# Tuning a nanobody against archaeal ribosomal protein eS4

The target is eS4, a protein of the small ribosomal subunit in Archaea. The nanobody's modelled site combines a stretch of strand, nearby loops, the end of a helix and the C-terminal tail of the chain shown.

Target sequence: MSRSHIKRLVMPRSWPLPRKSSIWVQKPNPGGHSIENCMPMALVLRDVLGVAHTRREAKRILHSRQVMVDGRVETDDGRGVGLMDVLTVGQSNYRCVLDDNGKLRYRPIPASAASSKMCRVTGKTTIRGAKTQLHLHDGRNLLMDDASAYKSGDSVVISLPEQAITSHLPFAEGALAYLTGGSHIGETATVREHDVKRSSKANEVQFDDFQTIADYVFVIGAESDIPGAES

Starting nanobody: QVQLVESGGGLVQAGGSLRLSCAASGFTFPPTYMAWYRQAPGKEREWVAAIYVKSGNTKYADSVKGRFTISRDNAKNTVYLQMNSLKPEDTAVYYCYVTSSRAYWGQGTQVTVSA

The two are predicted to dock like this:
Amino acid sequence: MSRSHIKRLVMPRSWPLPRKSSIWVQKPNPGGHSIENCMPMALVLRDVLGVAHTRREAKRILHSRQVMVDGRVETDDGRGVGLMDVLTVGQSNYRCVLDDNGKLRYRPIPASAASSKMCRVTGKTTIRGAKTQLHLHDGRNLLMDDASAYKSGDSVVISLPEQAITSHLPFAEGALAYLTGGSHIGETATVREHDVKRSSKANEVQFDDFQTIADYVFVIGAESDIPGAES
Amino acid sequence: QVQLVESGGGLVQAGGSLRLSCAASGFTFPPTYMAWYRQAPGKEREWVAAIYVKSGNTKYADSVKGRFTISRDNAKNTVYLQMNSLKPEDTAVYYCYVTSSRAYWGQGTQVTVSA
Repeated sequence: MSRSHIKRLVMPRSWPLPRKSSIWVQKPNPGGHSIENCMPMALVLRDVLGVAHTRREAKRILHSRQVMVDGRVETDDGRGVGLMDVLTVGQSNYRCVLDDNGKLRYRPIPASAASSKMCRVTGKTTIRGAKTQLHLHDGRNLLMDDASAYKSGDSVVISLPEQAITSHLPFAEGALAYLTGGSHIGETATVREHDVKRSSKANEVQFDDFQTIADYVFVIGAESDIPGAES
Repeated sequence: QVQLVESGGGLVQAGGSLRLSCAASGFTFPPTYMAWYRQAPGKEREWVAAIYVKSGNTKYADSVKGRFTISRDNAKNTVYLQMNSLKPEDTAVYYCYVTSSRAYWGQGTQVTVSA
């Protein structure tokens, strides 16, 4: 049996949970999102949304097939639910975001917003036969014939559950960005410059009043793409 | 135990004003985000306005910008929604939504705007 828990004192800082209420906390299943950018489903249902009072009740809700992630039924209480994911519980839809304290939140969204997801391009791999896998921040890969238009740091909007790309949002001067790290985490701002660094230094992105590293920049189409984001 | 109590709803003529209040108490961890949602009959609950506690910044749905103002009283953990230039389309149950470690909903207050 694999270990499914970590010491609560070392849980990710992005988790909006008290550190000293118990010794152990569930960790998310491997794959998909990094541990810093997701929480296990049972903790989300019980401790963050409050739709279940116990982990046993959360498992009952999951096994009754009332829960979807990105438009697909999910029954695994260890499934990591992370940044930009759509979580559906019964008739209620939520989007996972980072708040201005760097905490994961699952904010209500309308059903019309639950049919699509914004994903950051993290890379691409060309395979034999001129096909390309486009790698997204949530761990999914999209196979396509031609990915020449997509670059690391861009965003795409995909349909859910179909996973078809419906929009491409290039990372460029003038792009609206959602900050996923640094002192401006949870804010939106317009990109002014992109400072490419040589060697080991992280690329920097300039905004009106501050700068940050490119890894923290998530391109979006409108402020309304982020439920409750600052204007 | 956390409690959210909305007040200030009622019946008002189009063009009129109302001020909603949500008194929040019983938090172990301080609120970080306070918002209003509304639900008209036969429609989904929709986001209206929010205030971020850390920055004090406010945000509004396009349908209410310029007419509604969200504010809070830091000393009392109370959030307000000043609703001006009300339209019949604003008729709904208005719900307070507050997060700390967990998300909480109020029971709702009815706002009815007559033609």

All structures and binding outcomes here are computational predictions, and none has been measured. Numbering runs sequentially along each chain and follows no antibody scheme.

In the starting model, the nanobody's CDR1 meets target Pro18 and Arg107, CDR2 reaches Asp100 and the tail around Gly228, and CDR3 lies against Val48 and Arg105. Aromatic framework residues gather around target Pro108. Each step is compared with the parent sequence, meaning the best design up to that point.

## CDR2 and CDR3 near target Asp100 and Arg105

The first step, Ser55→Gly in CDR2, is predicted to bind far worse. The serine only grazes target Asp100, yet the variant has no reliable docked pose. So faint a contact does not explain the loss, though glycine may make the loop too flexible.

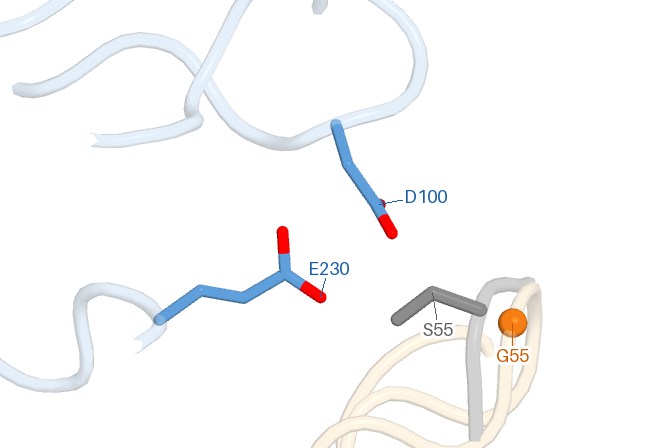
Ser55→Gly is overlaid on the parent pose, with the old side chain gray, the new residue orange, and target Asp100 and Glu230 blue. Here and below, any dashes link polar atoms that lie close in one sampled model; the text goes by what most predictions agree on, which may be fewer bonds.

With Thr99→Lys in CDR3, predicted binding is much weaker. Threonine sits at the edge of target Arg105, and the lysine variant cannot be placed with confidence. A long, positive side chain beside an arginine could cause both crowding and repulsion.

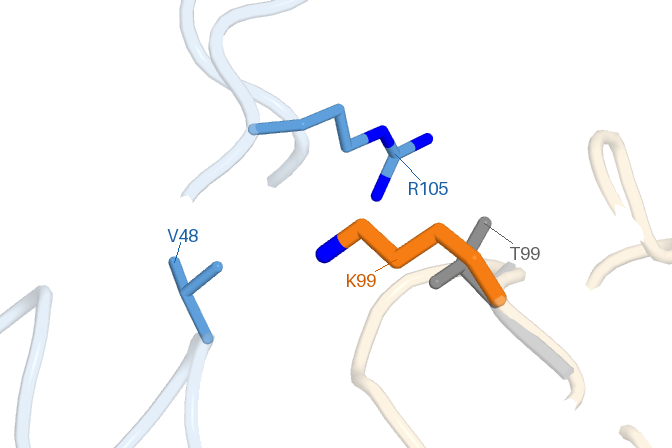
Thr99→Lys is shown on the parent pose with target Val48 and Arg105.

Lys54→Glu in CDR2 also ranks far worse. The lysine rests against target Asp100 and hydrogen-bonds to its backbone, whereas glutamate gives no dependable complex. The charge reversal probably removes a hydrogen-bond donor and brings two carboxylates together.

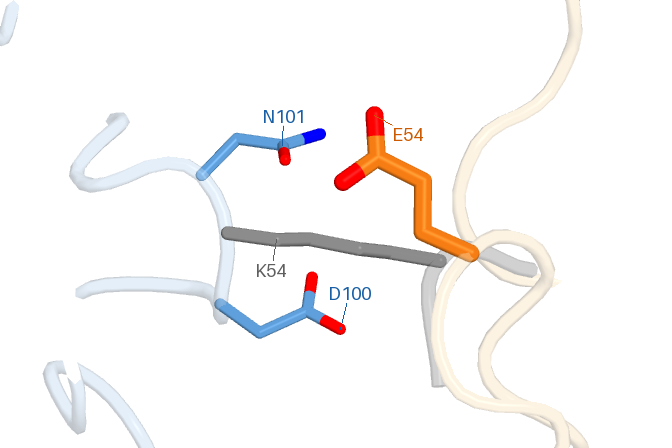
Lys54→Glu is laid onto the parent pose beside target Asp100 and Asn101.

## CDR1 and its neighbours around target Arg107 and Pro18

On making Tyr33→Gln + Ser55→Phe, in CDR1 and CDR2, the modelled interface deteriorates sharply. In the parent sequence, Tyr33 lies against target Arg107 and Ser55 brushes target Asp100, but the variant's placement is uncertain. Either losing the ring at 33 or adding bulk at 55 could be responsible.

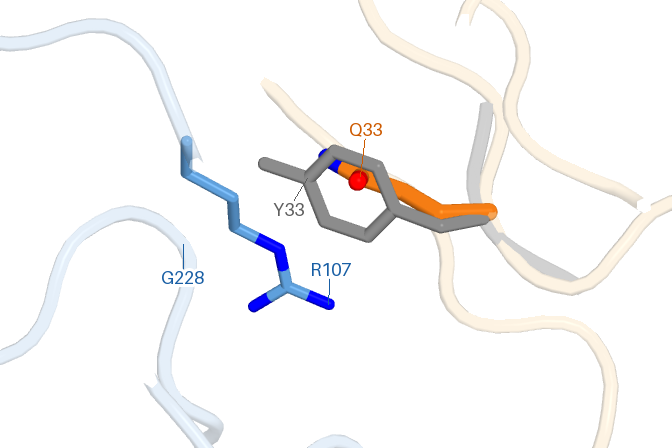
Tyr33→Gln is overlaid on the parent pose near target Arg107 and Gly228.

Tyr33→Leu alone is predicted to bind much more weakly. No convincing pose remains once the ring beside target Arg107 is gone. Hydrophobicity alone seems insufficient, perhaps because branched leucine lacks the flat face that an aromatic ring offers an arginine.

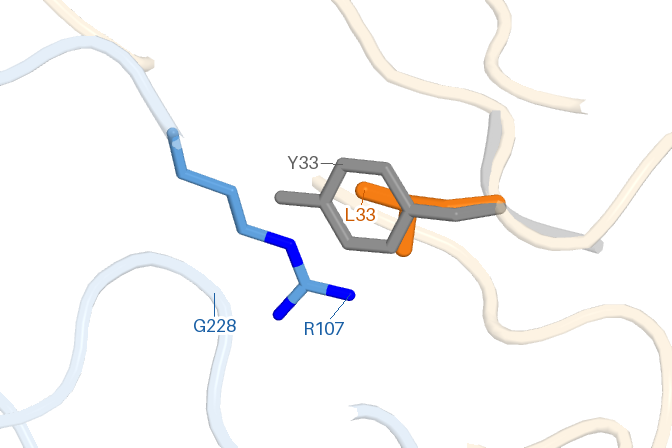
Tyr33→Leu is shown on the parent pose with target Arg107 and Gly228.

Tyr33→His ranks far worse too. Histidine is aromatic, but it yields no trustworthy replacement for the tyrosine's contact with target Arg107. Its smaller, more polar ring is probably a poorer partner for a positive side chain.

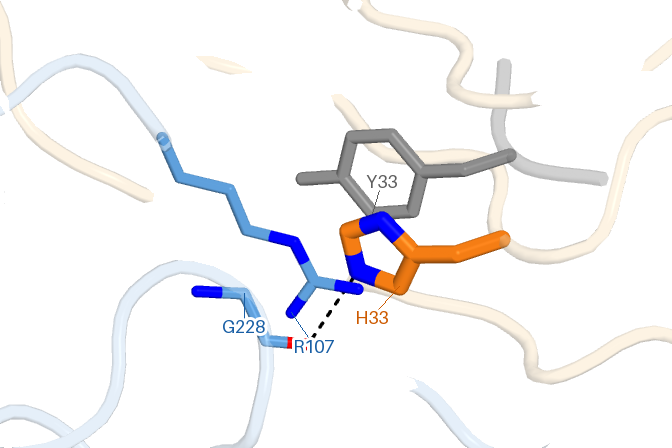
Tyr33→His appears beside target Arg107 and Gly228.

For Phe29→Trp + Ala103→Phe, in CDR1 and CDR3, predicted binding is far weaker. Phe29 originally leans on target Pro18, while Ala103 forms a backbone-to-backbone hydrogen bond with target Val48. With both enlarged, the nanobody has no well-defined position. A ring at 103 might push the backbones apart, but the tryptophan could also be at fault.

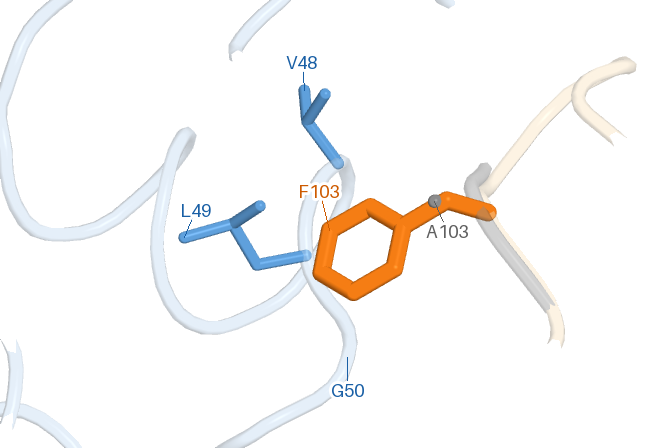
Ala103→Phe is laid onto the parent pose next to target Val48, Leu49 and Gly50.

Tyr33→Glu + Ser100→Pro, again in CDR1 and CDR3, is predicted to bind far worse. The parent sequence has Tyr33 against target Arg107 and a hydrogen bond from the Ser100 backbone to target Arg105. Glutamate could in principle pair with arginine, but no credible complex emerges. Ring loss is one possible cause, and another is proline, which restricts the backbone and lacks an amide hydrogen. No change so far is kept.

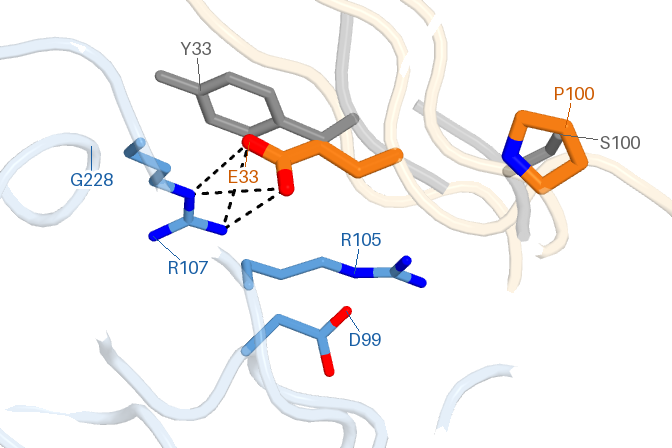
Tyr33→Glu + Ser100→Pro is shown with target Asp99, Arg105, Arg107 and Gly228.

## CDR2 between target Asp100 and the tail

Tyr52→Phe is predicted to bind better and enters the parent sequence. Tyrosine contacts target Asp100 and hydrogen-bonds to the backbone of target Gly228. Phenylalanine gives up that bond, keeps the Asp100 contact and gains one with target Ala229. Removing the hydroxyl may let the ring settle more comfortably against the tail, so a modelled hydrogen bond is not always worth preserving.

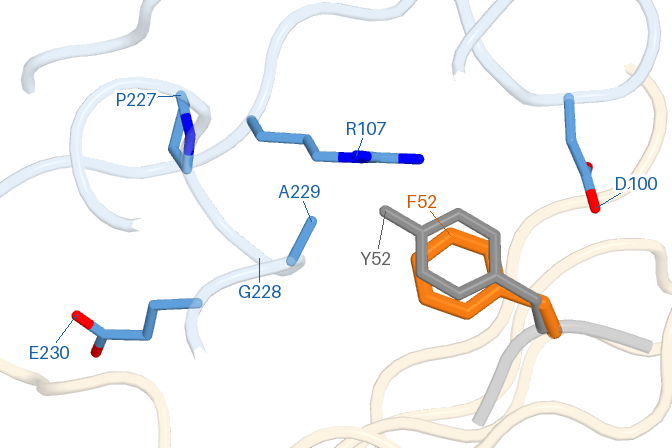
Tyr52→Phe is shown among target Asp100, Arg107 and Pro227 through Glu230.

Phe52→Ile ranks far worse than this new parent sequence. The phenyl ring touches target Asp100 and Ala229, while the isoleucine variant cannot be docked reliably. A shorter, beta-branched side chain probably cannot span the space that either aromatic residue fills. Phe52 stays.

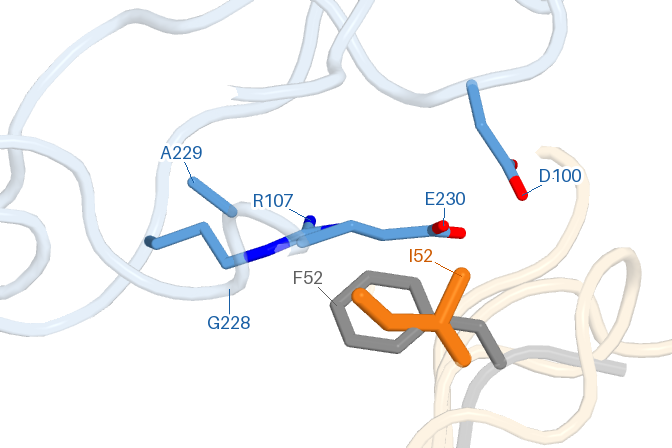
Phe52→Ile appears with target Asp100, Arg107 and Gly228 through Glu230.

## The edges of CDR3 and CDR2

With Ser101→Asn in CDR3, the modelled interface improves, and the change is carried forward. Both residues make only glancing contact with target Pro16, Asp47 and Arg105, so the contacts do not explain the gain.

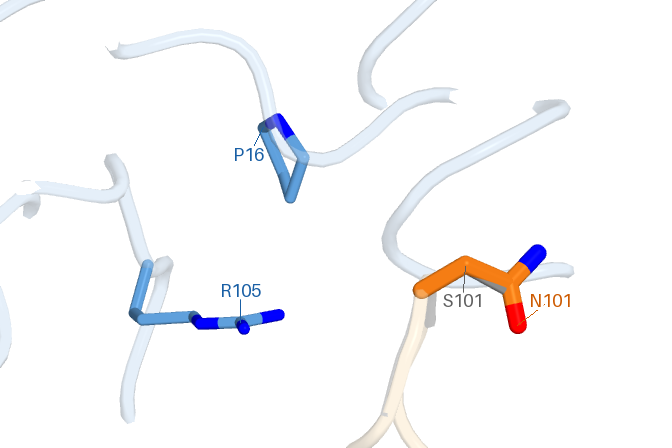
Ser101→Asn is shown near target Pro16 and Arg105.

Lys54→Arg + Ser55→Ile in CDR2 is predicted to bind much more weakly and is dropped. Beforehand, Lys54 hydrogen-bonds to the backbone of target Asp100 and Ser55 skims the same residue. Afterwards the pose is unresolved, even though the positive charge remains. Arginine's broader tip or isoleucine's branching may fit poorly, but this step cannot separate them.

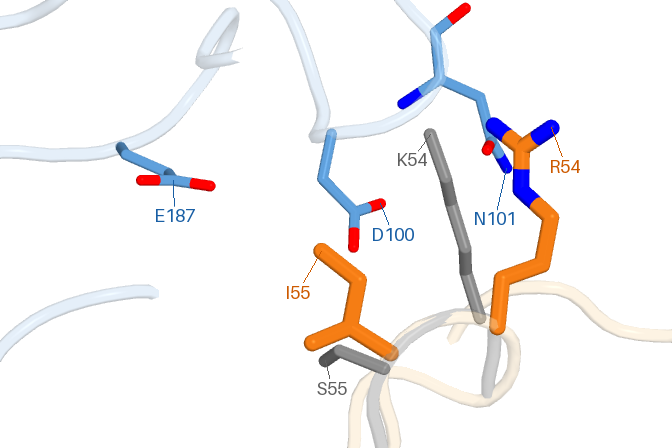
Lys54→Arg + Ser55→Ile is overlaid on the parent pose with target Asp100, Asn101 and Glu187.

## The CDR1 rings

Phe29→Tyr + Tyr33→Phe is predicted to bind more tightly, and both changes are kept. Tyr29 rests on target Pro18 as phenylalanine does. In the current parent sequence, Tyr33 contacts target Arg107 and Gly228 and hydrogen-bonds to the Gly228 backbone. Phe33 retains both contacts without the bond, while the nanobody's framework Trp47 loses touch with Gly228. Neither change can take sole credit, but the result suggests that the six-membered ring at 33 matters more than its hydroxyl.

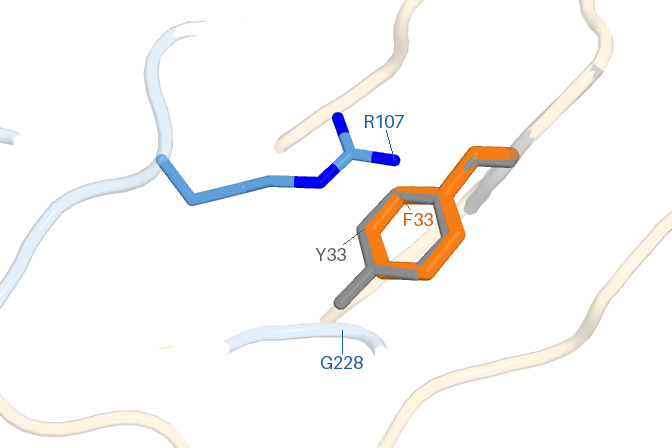
Tyr33→Phe is shown beside target Arg107 and Gly228.

With Phe33→Pro + Tyr97→His, in CDR1 and CDR3, the modelled interface deteriorates severely, so the parent sequence stands. Phe33 covers target Arg107 and Gly228, and Tyr97 lies against target Pro108, whereas the variant has no dependable pose. The loss fits a need for the ring at 33, although a distorted loop or the smaller ring at 97 could contribute.

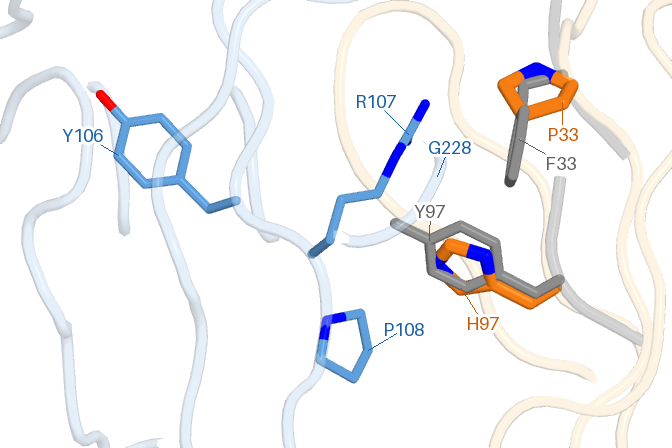
Phe33→Pro + Tyr97→His is laid onto the parent pose with target Tyr106, Arg107, Pro108 and Gly228.

## The whole interface

The best design carries Phe29→Tyr + Tyr33→Phe + Tyr52→Phe + Ser101→Asn. It is predicted to bind far better than the starting nanobody, and its interface is modelled with confidence.

Final nanobody: QVQLVESGGGLVQAGGSLRLSCAASGFTYPPTFMAWYRQAPGKEREWVAAIFVKSGNTKYADSVKGRFTISRDNAKNTVYLQMNSLKPEDTAVYYCYVTSNRAYWGQGTQVTVSA

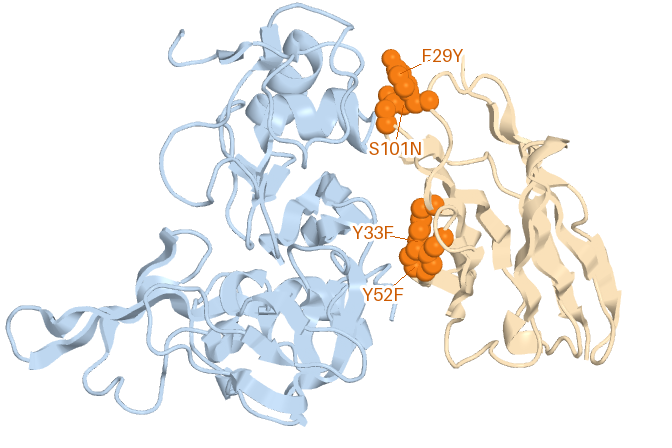
The final complex has the target in pale blue and the nanobody in pale orange, with side chains that differ from the start as orange spheres.

Against this target, the predictions favor aromatic packing supported by hydrogen bonds. The nanobody's Phe33 sits against target Arg107 and Gly228, and Phe52 now lies along target Gly228 to Glu230, with neither ring appearing to need a hydroxyl. Tyr29 covers target Pro18, while Tyr37, Tyr97 and Trp105 surround target Pro108.

On the polar side, the predictions favor Lys54 for bonding to the target Asp100 backbone, and serine at 55, which joins Asn57 in hydrogen-bonding to target Glu230 in the final model. Lys59 forms a salt bridge with target Glu223, and Glu44 bonds to the target Ala111 backbone, though neither position is varied here. In CDR3, the backbones of Ser100 and Ala103 hold target Arg105 and Val48, and asparagine is preferred to serine at 101.

The predictions disfavor leucine or histidine at nanobody position 33, isoleucine at 52, glutamate at 54, glycine at 55 and lysine at 99. Bulky residues at 55 or 103 and proline at 33 or 100 also look risky, although that evidence comes only from paired changes.